The target is a four helix bundle protein from Candidatus Levybacteria.

Target sequence: MNDKGLIDKPQDIAERVFIFVTRVLKMTTQLPRNSINMVLINQIIRSATSIGANIEEARGAHTKTDFTYGMNLAKKEARETCYWLRLIINTNYQLENRLKNLLQENEEIIKILTTIVKSSKTRIFSS

Starting binder sequence: DEDEDEDEEDEDGDFKLGDLLDAEPIGLLRLFFALVAKNGLSKEEAQKKFIARFSALLDLVAKLRKAEKEKKKKEEKKD

This is the structural model for those sequences.
């Protein structure tokens, strides 16, 4: 039996998003550099890094209202990233297997952020 | 133009260029988020710096992949 603190360690959404974004960045290095892919790469880099940036700003918030707002922005960016991933899949079939798993993780991140926003709103109302 | 899949998976199942890129993007990404977290730069300023550095990395990756592709074509010609 190891340290009890490690048994119930909560999953850190900031760390999960960091890992997800590194996977997105690695994927962009593997796309052919044609005009369509260059547009999609620029879009997904911006939207993916914005997920993490909004979470980092939200974690520094002093009010629950500002926290909820920042996490909701992160959710919106995660949904936009999901859209760009689907477009990339449609234009780069040879990477479909790798991108399918990345898309699934994107969807899981959206679910987690949705739960965080809902939980944060519940605490605001109950106080 | 769409010959990318044979570069990475046919060679040896290992992706040495990917190893280099994993190290560089991770470090840049950690710096980006650290700057946002510390409030030293605005989110927009930190993102601008990250994008500039990552764009340079993408250009380097494209050059390395082009050189590797040319090496493979020369080896096929000799066969």
């Amino acid at each position: 039996m190891n340290d009890k603190g490690l048994i119930d360690k909560p999953q850190d959404i900031a760390e999960r998003v960091f890992i997800f974004v590194t996977r997105v960045l690695k994927m962009t290095t593997q796309l052919p550099r044609n005009s369509i892919n260059m547009v999609l790469i620029n879009q997904i880099i911006r939207s993916a890094t914005s997920i993490g940036a909004n979470i980092e700003e939200a974690r520094g918030a002093h009010t629950k209202t500002d926290f909820t707002y920042g996490m909701n922005l992160a959710k919106k960016e995660a949904r936009e990233t999901c859209y760009w991933l689907r477009l990339i899949i449609n234009t780069n079939y040879q990477l479909e297997n790798r991108l399918k798993n990345l898309l699934q993780e994107n969807e899981e991140i959206i679910k987690i952020l949705t739960t965080i926003v809902k939980s944060s709103k519940t605490r605001i109302f109950s106080s | 133009d769409e010959d990318e899949d044979e570069d990475e998976e046919d060679e040896d199942g290992d992706f040495k260029l990917g190893d280099l890129l994993d190290a560089e993007p991770i470090g840049l990404l950690r710096l980006f988020f650290a700057l946002v977290a510390k409030n030293g730069l605005s989110k927009e300023e930190a993102q601008k710096k990250f994008i500039a550095r990552f764009s340079a990395l993408l250009d380097l990756v494209a050059k390395l992949r082009k050189a590797e592709k040319e090496k493979k074509k020369k080896e096929e010609k000799k066969d």

All structures and outcomes here are computed rather than measured, with each swap's effect inferred from how a model rates the predicted interface.

What does E2S+F54M do to the starting binder?

Predicted binding is weaker. In the binder's second helix, F54 rests against target L25 and I45, while loop residue E2 has no steady partner. The variant cannot be placed reliably, so its contacts are unknown, but methionine may cover that nonpolar patch less well than a ring.

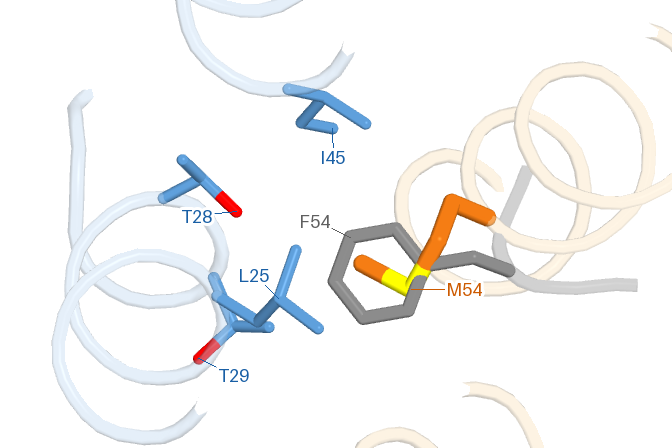
F54M, with the old side chain in gray, the new one in orange, and target L25, T28, T29 and I45 in blue. These views use one predicted model apiece and draw its polar contacts as dashes; only those that persist from model to model count as bonds in the text.

How does D1N+F33Y compare with the same starting design?

It comes out far ahead in the prediction and becomes the parent, the design on which further swaps are made. In the binder's first helix, Y33 keeps phenylalanine's contacts with target F18, G52, A53 and E56, and its hydroxyl adds a hydrogen bond to the backbone of target T49. Binder L29 also reaches T49, while binder K43 and D59 gain salt bridges to target E57 and R33, respectively. Position 1 has no steady contact before or after, so tyrosine is the likelier cause, though it is not tested alone.

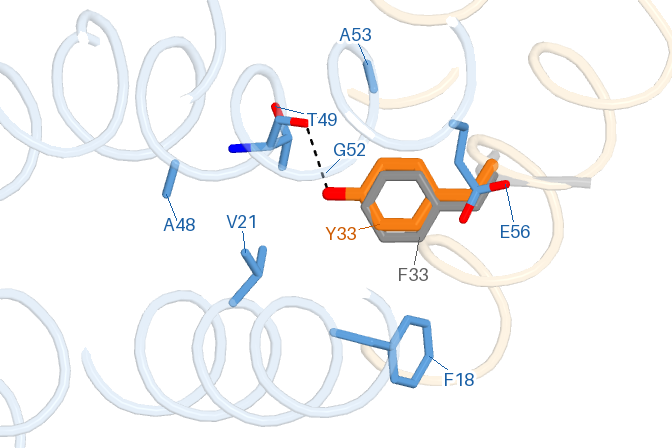
F33Y among target F18, T49, G52, A53 and E56.

What happens with K43D+V61T?

Predicted binding is much weaker, and no dependable pose emerges. In the parent's second helix, K43 lies against target A53, hydrogen bonds to N54 and forms a salt bridge with E57, whereas V61 only grazes target T29. Aspartate is shorter than lysine and would bring a negative charge toward E57, a plausible source of the loss.

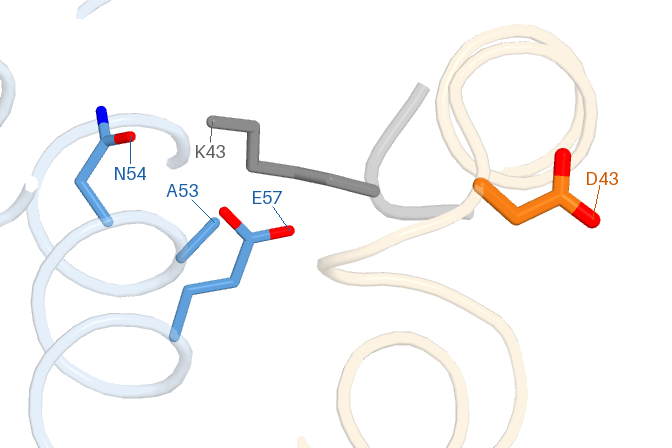
K43D laid onto the parent's pose, near target A53, N54 and E57.

And K43Q+L58F?

This pair is computed to be strongly unfavorable. Binder Q43 still touches target A53 but loses the bonds to N54 and E57, suggesting that a neutral amide cannot stand in for lysine. Further along the second helix, F58 keeps leucine's contact with target T29 and adds R33. Binder I51 gains target I45, but binder L29 and A62 lose target T49 and R33, respectively. Either swap could contribute.

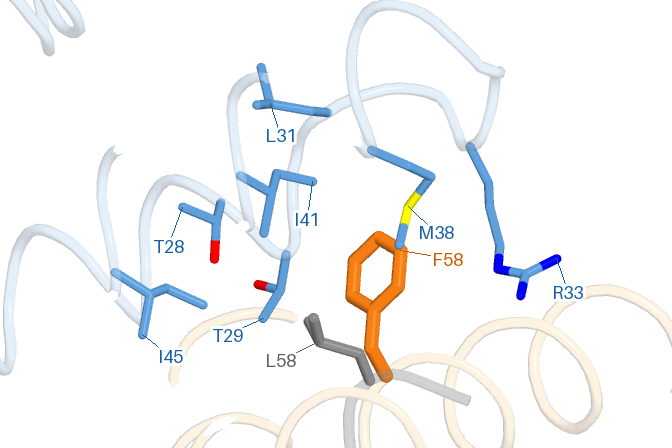
L58F with target T29, R33, I41 and I45.

Where does A37R+F50L leave the design?

It falls far behind in the prediction. The parent's F50, in the second helix, sits against target L25, I45 and T49, while its A37, in the first, just brushes target E56. The smaller leucine may leave the space around F50 underfilled, but the variant's placement is too uncertain to show this.

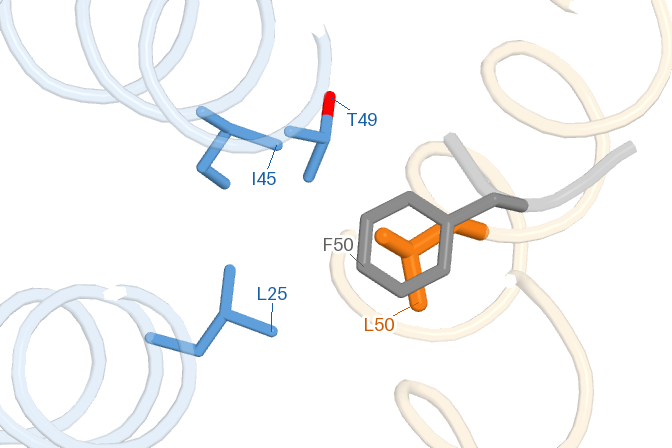
F50L beside target L25, I45 and T49.

What is the effect of F50K+F54Y?

The swaps are predicted to weaken binding greatly. The parent's two phenylalanines share target L25 and I45, with F50 also meeting T49 and F54 meeting T29. No reliable pose is found for the variant. Burying a charge and a hydroxyl on this largely nonpolar surface would probably be costly, since both must give up contact with water.

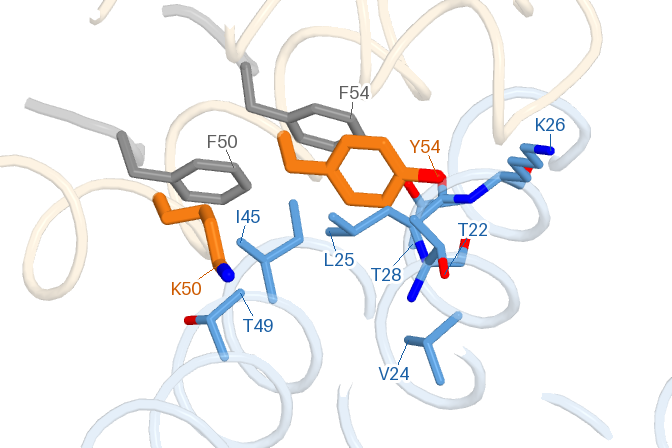
F50K and F54Y laid onto the parent's pose, near target L25, I45 and T49.

How does D19K+F50L fare?

Predicted binding is much weaker. Binder L50 keeps target T49 but no longer reaches L25 or I45, supporting the idea that leucine is too small here. Binder I26, L29 and Y33 also lose target F18, T49 and E56, respectively, although binder L58 picks up target I41. Position 19, in the first helix, makes no steady contact with either charge.

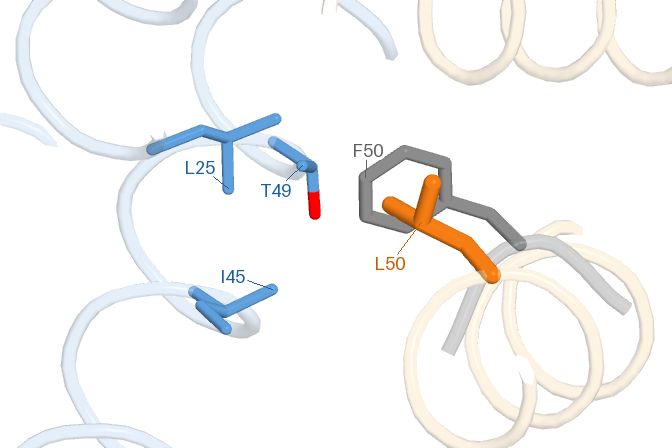
F50L and the target residues L25, I45 and T49.

What comes of L29Q+A62D?

The variant comes out behind in the prediction. In the binder's first helix, Q29 retains leucine's contacts with target F18 and V21, loses T49, and hydrogen bonds to T22 and the F18 backbone. Those bonds may not repay the cost of burying an amide. In the second helix, D62 touches target R33 as alanine does, but the salt bridge from binder D59 to R33 disappears. Binder F54 also loses target T29, while binder V36 settles against target A53.

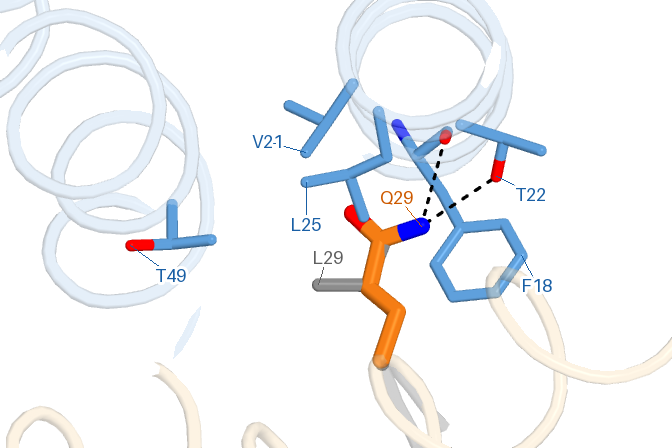
L29Q among target F18, V21, T22, L25 and T49.

What does R30G+V36I do?

It is computed to be highly unfavorable, leaving no trustworthy pose. In the parent's first helix, R30 leans on target F18, and V36 lightly touches target A53, E56 and E57. Glycine removes the side chain that meets F18 and tends to destabilize helices, while isoleucine adds bulk. This trial cannot separate those effects.

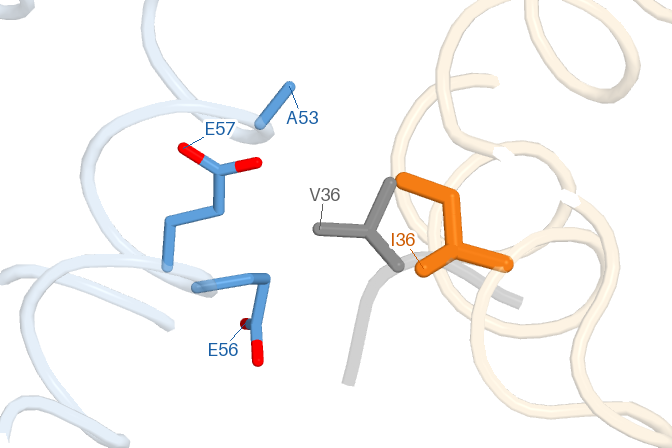
V36I laid onto the parent's pose, beside target A53, E56 and E57.

How about G18N+L57F?

Predicted binding is stronger, and this variant becomes the parent, carrying D1N+F33Y with it. In the binder's second helix, L57 has no steady partner, and F57 only skims target T29. Position 18, in the first helix, has no steady contact in either form. Binder V36 now rests on target E57, while binder F54 loses target T29. These contacts do not readily explain the gain, though replacing a flexible glycine might steady the helix.

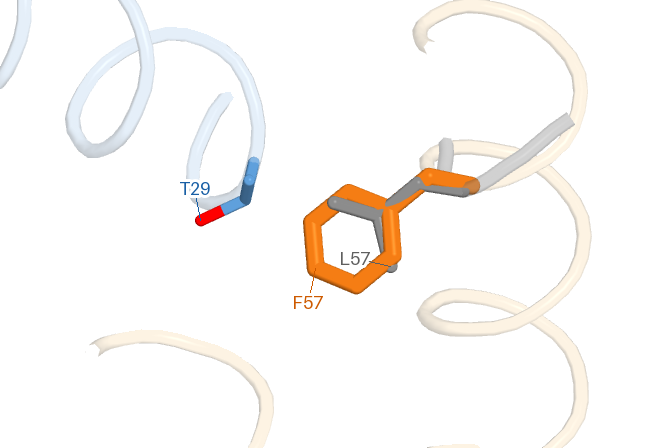
L57F next to target T29.

What happens when this parent receives Q47M+F50L?

It drops far behind in the prediction, with no reliable placement on the target. In the parent's second helix, Q47 lies against target R46 and hydrogen bonds to its backbone, as well as to target T49 and S50. Methionine cannot reproduce that network, and F50L simultaneously removes the ring covering target L25 and I45. Both losses probably matter.

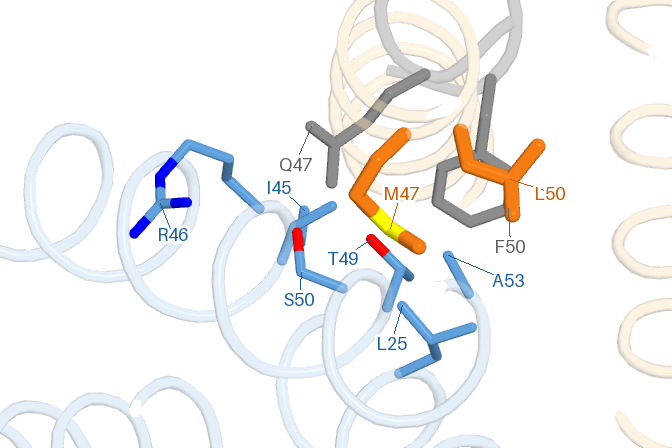
Q47M and F50L laid onto the parent's pose, near target L25, I45, R46, T49 and S50.

And F50L+S55N?

This combination is predicted to weaken binding. Binder L50 again holds only target T49, giving up L25 and I45. In the same helix, N55 forms a hydrogen bond to target N42 where serine has no steady contact, which may soften the loss relative to the earlier F50L trials. Elsewhere, binder L29 loses target L25, and binder V36 loses target E57.

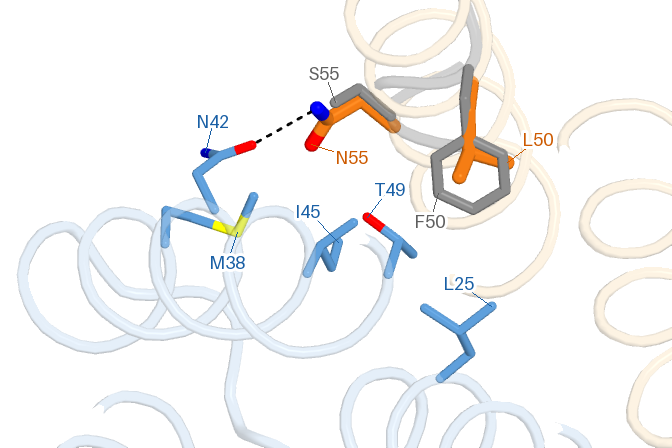
F50L and S55N with target L25, N42, I45 and T49.

How does A37R+F54M compare with the parent?

Predicted binding is about the same, and the parent is kept. Binder R37 forms a salt bridge with target E56, which alanine does not steadily touch. Binder M54 keeps target L25 but loses I45. A gain and a loss may cancel, or both effects may be small.

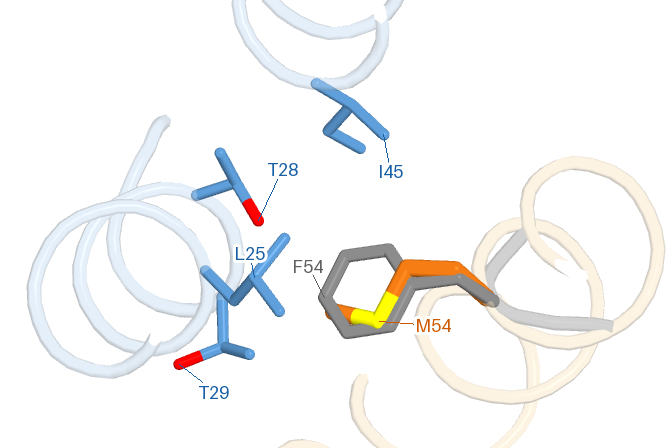
F54M near target L25, T28, T29 and I45.

What follows from I26W+Y33K?

The pair is computed to be strongly unfavorable. In the parent's first helix, I26 meets target F18 and T22, while Y33 covers target F18, G52, A53 and E56 and bonds to the T49 backbone. The binder shifts position, neither replacement finds a steady partner, and binder L29 loses target T49. Tryptophan may be too bulky, and lysine lacks the flat ring that seems to suit the small G52 and A53.

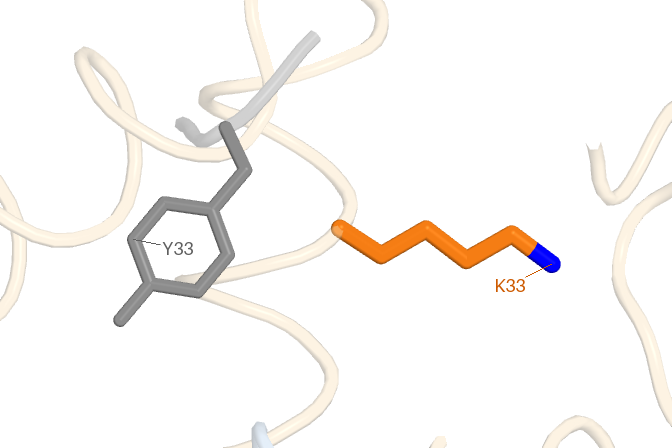
Y33K with the parent laid onto the new pose, and no target residue close enough to be drawn.

What about F54M+L58K?

Predicted binding is far weaker, and the variant's pose is uncertain. The parent's F54 contacts target L25 and I45, and its L58 contacts target T29. Since F54M is tolerated alongside A37R, suspicion falls on lysine, which could bring a positive charge near target R33. Weakening two neighboring hydrophobic contacts at once may also be responsible.

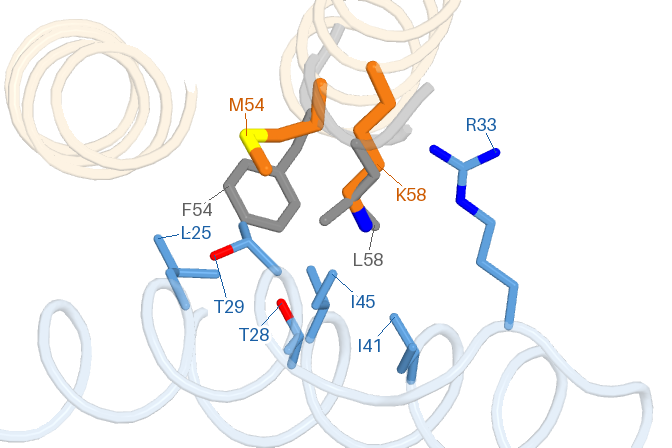
F54M and L58K with target L25, T29, R33 and I45.

How does I51D+A67K turn out?

It lands far behind in the prediction. In the binder's second helix, I51 rests against target R46, whereas D51 hydrogen bonds to target S35 instead. Binder Q47 also loses its contact and backbone hydrogen bond with R46. Position 67 has no steady partner either way, so disruption around R46 is the more likely explanation.

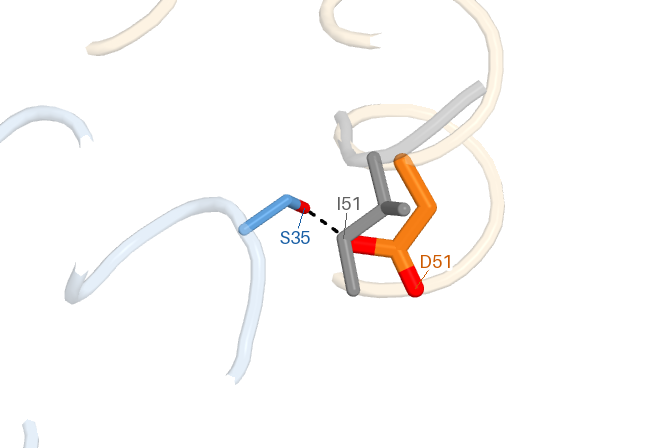
I51D near target S35, with the parent laid onto the new pose.

What does Y33F+K43S do?

It is predicted to weaken binding sharply, and no credible pose results. Phenylalanine at binder position 33 lacks the hydroxyl that bonds to the target's T49 backbone. Serine at binder position 43 has neither the reach nor the charge with which lysine engages target N54 and E57. Earlier trials suggest both features matter, but their shares here are unknown.

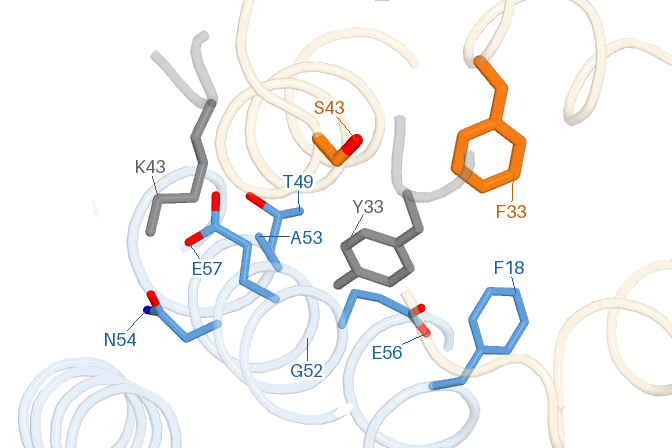
Y33F and K43S laid onto the parent's pose, near target F18, T49, A53, N54 and E57.

Which design is best overall?

It carries D1N+G18N+F33Y+L57F, and its predicted binding is much stronger than the starting design's, with a confidently modelled interface.

Final binder sequence: NEDEDEDEEDEDGDFKLNDLLDAEPIGLLRLFYALVAKNGLSKEEAQKKFIARFSAFLDLVAKLRKAEKEKKKKEEKKD

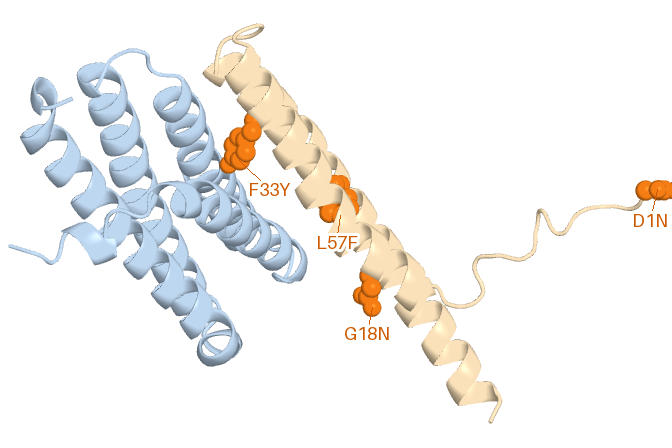
The whole final complex, with the target in pale blue, the binder in pale orange, and side chains that differ from the start as orange spheres.

What does this target want from a binder?

The predictions favor two helices presenting a hydrophobic face with a few well-placed polar groups, although paired swaps make each position's role an inference. On the binder's first helix, they favor aliphatic I26 and L29 and the long R30 around target F18, plus tyrosine at 33 to cover target G52 and A53 and bond to the T49 backbone. On the second, they favor lysine at 43 for target N54 and E57, glutamine at 47 for target R46, T49 and S50, and phenylalanine at 50 for target L25 and I45. Nonpolar binder residues I51, F54 and L58 extend that face, with methionine tolerated at 54 in one pairing. Binder D22 and D59 add salt bridges to target K26 and R33.

The predictions disfavor designs that shrink binder F50, remove the charge of K43 or the amide of Q47, put glycine at 30, or introduce charged or amide side chains at the hydrophobic positions, even when a new hydrogen bond appears.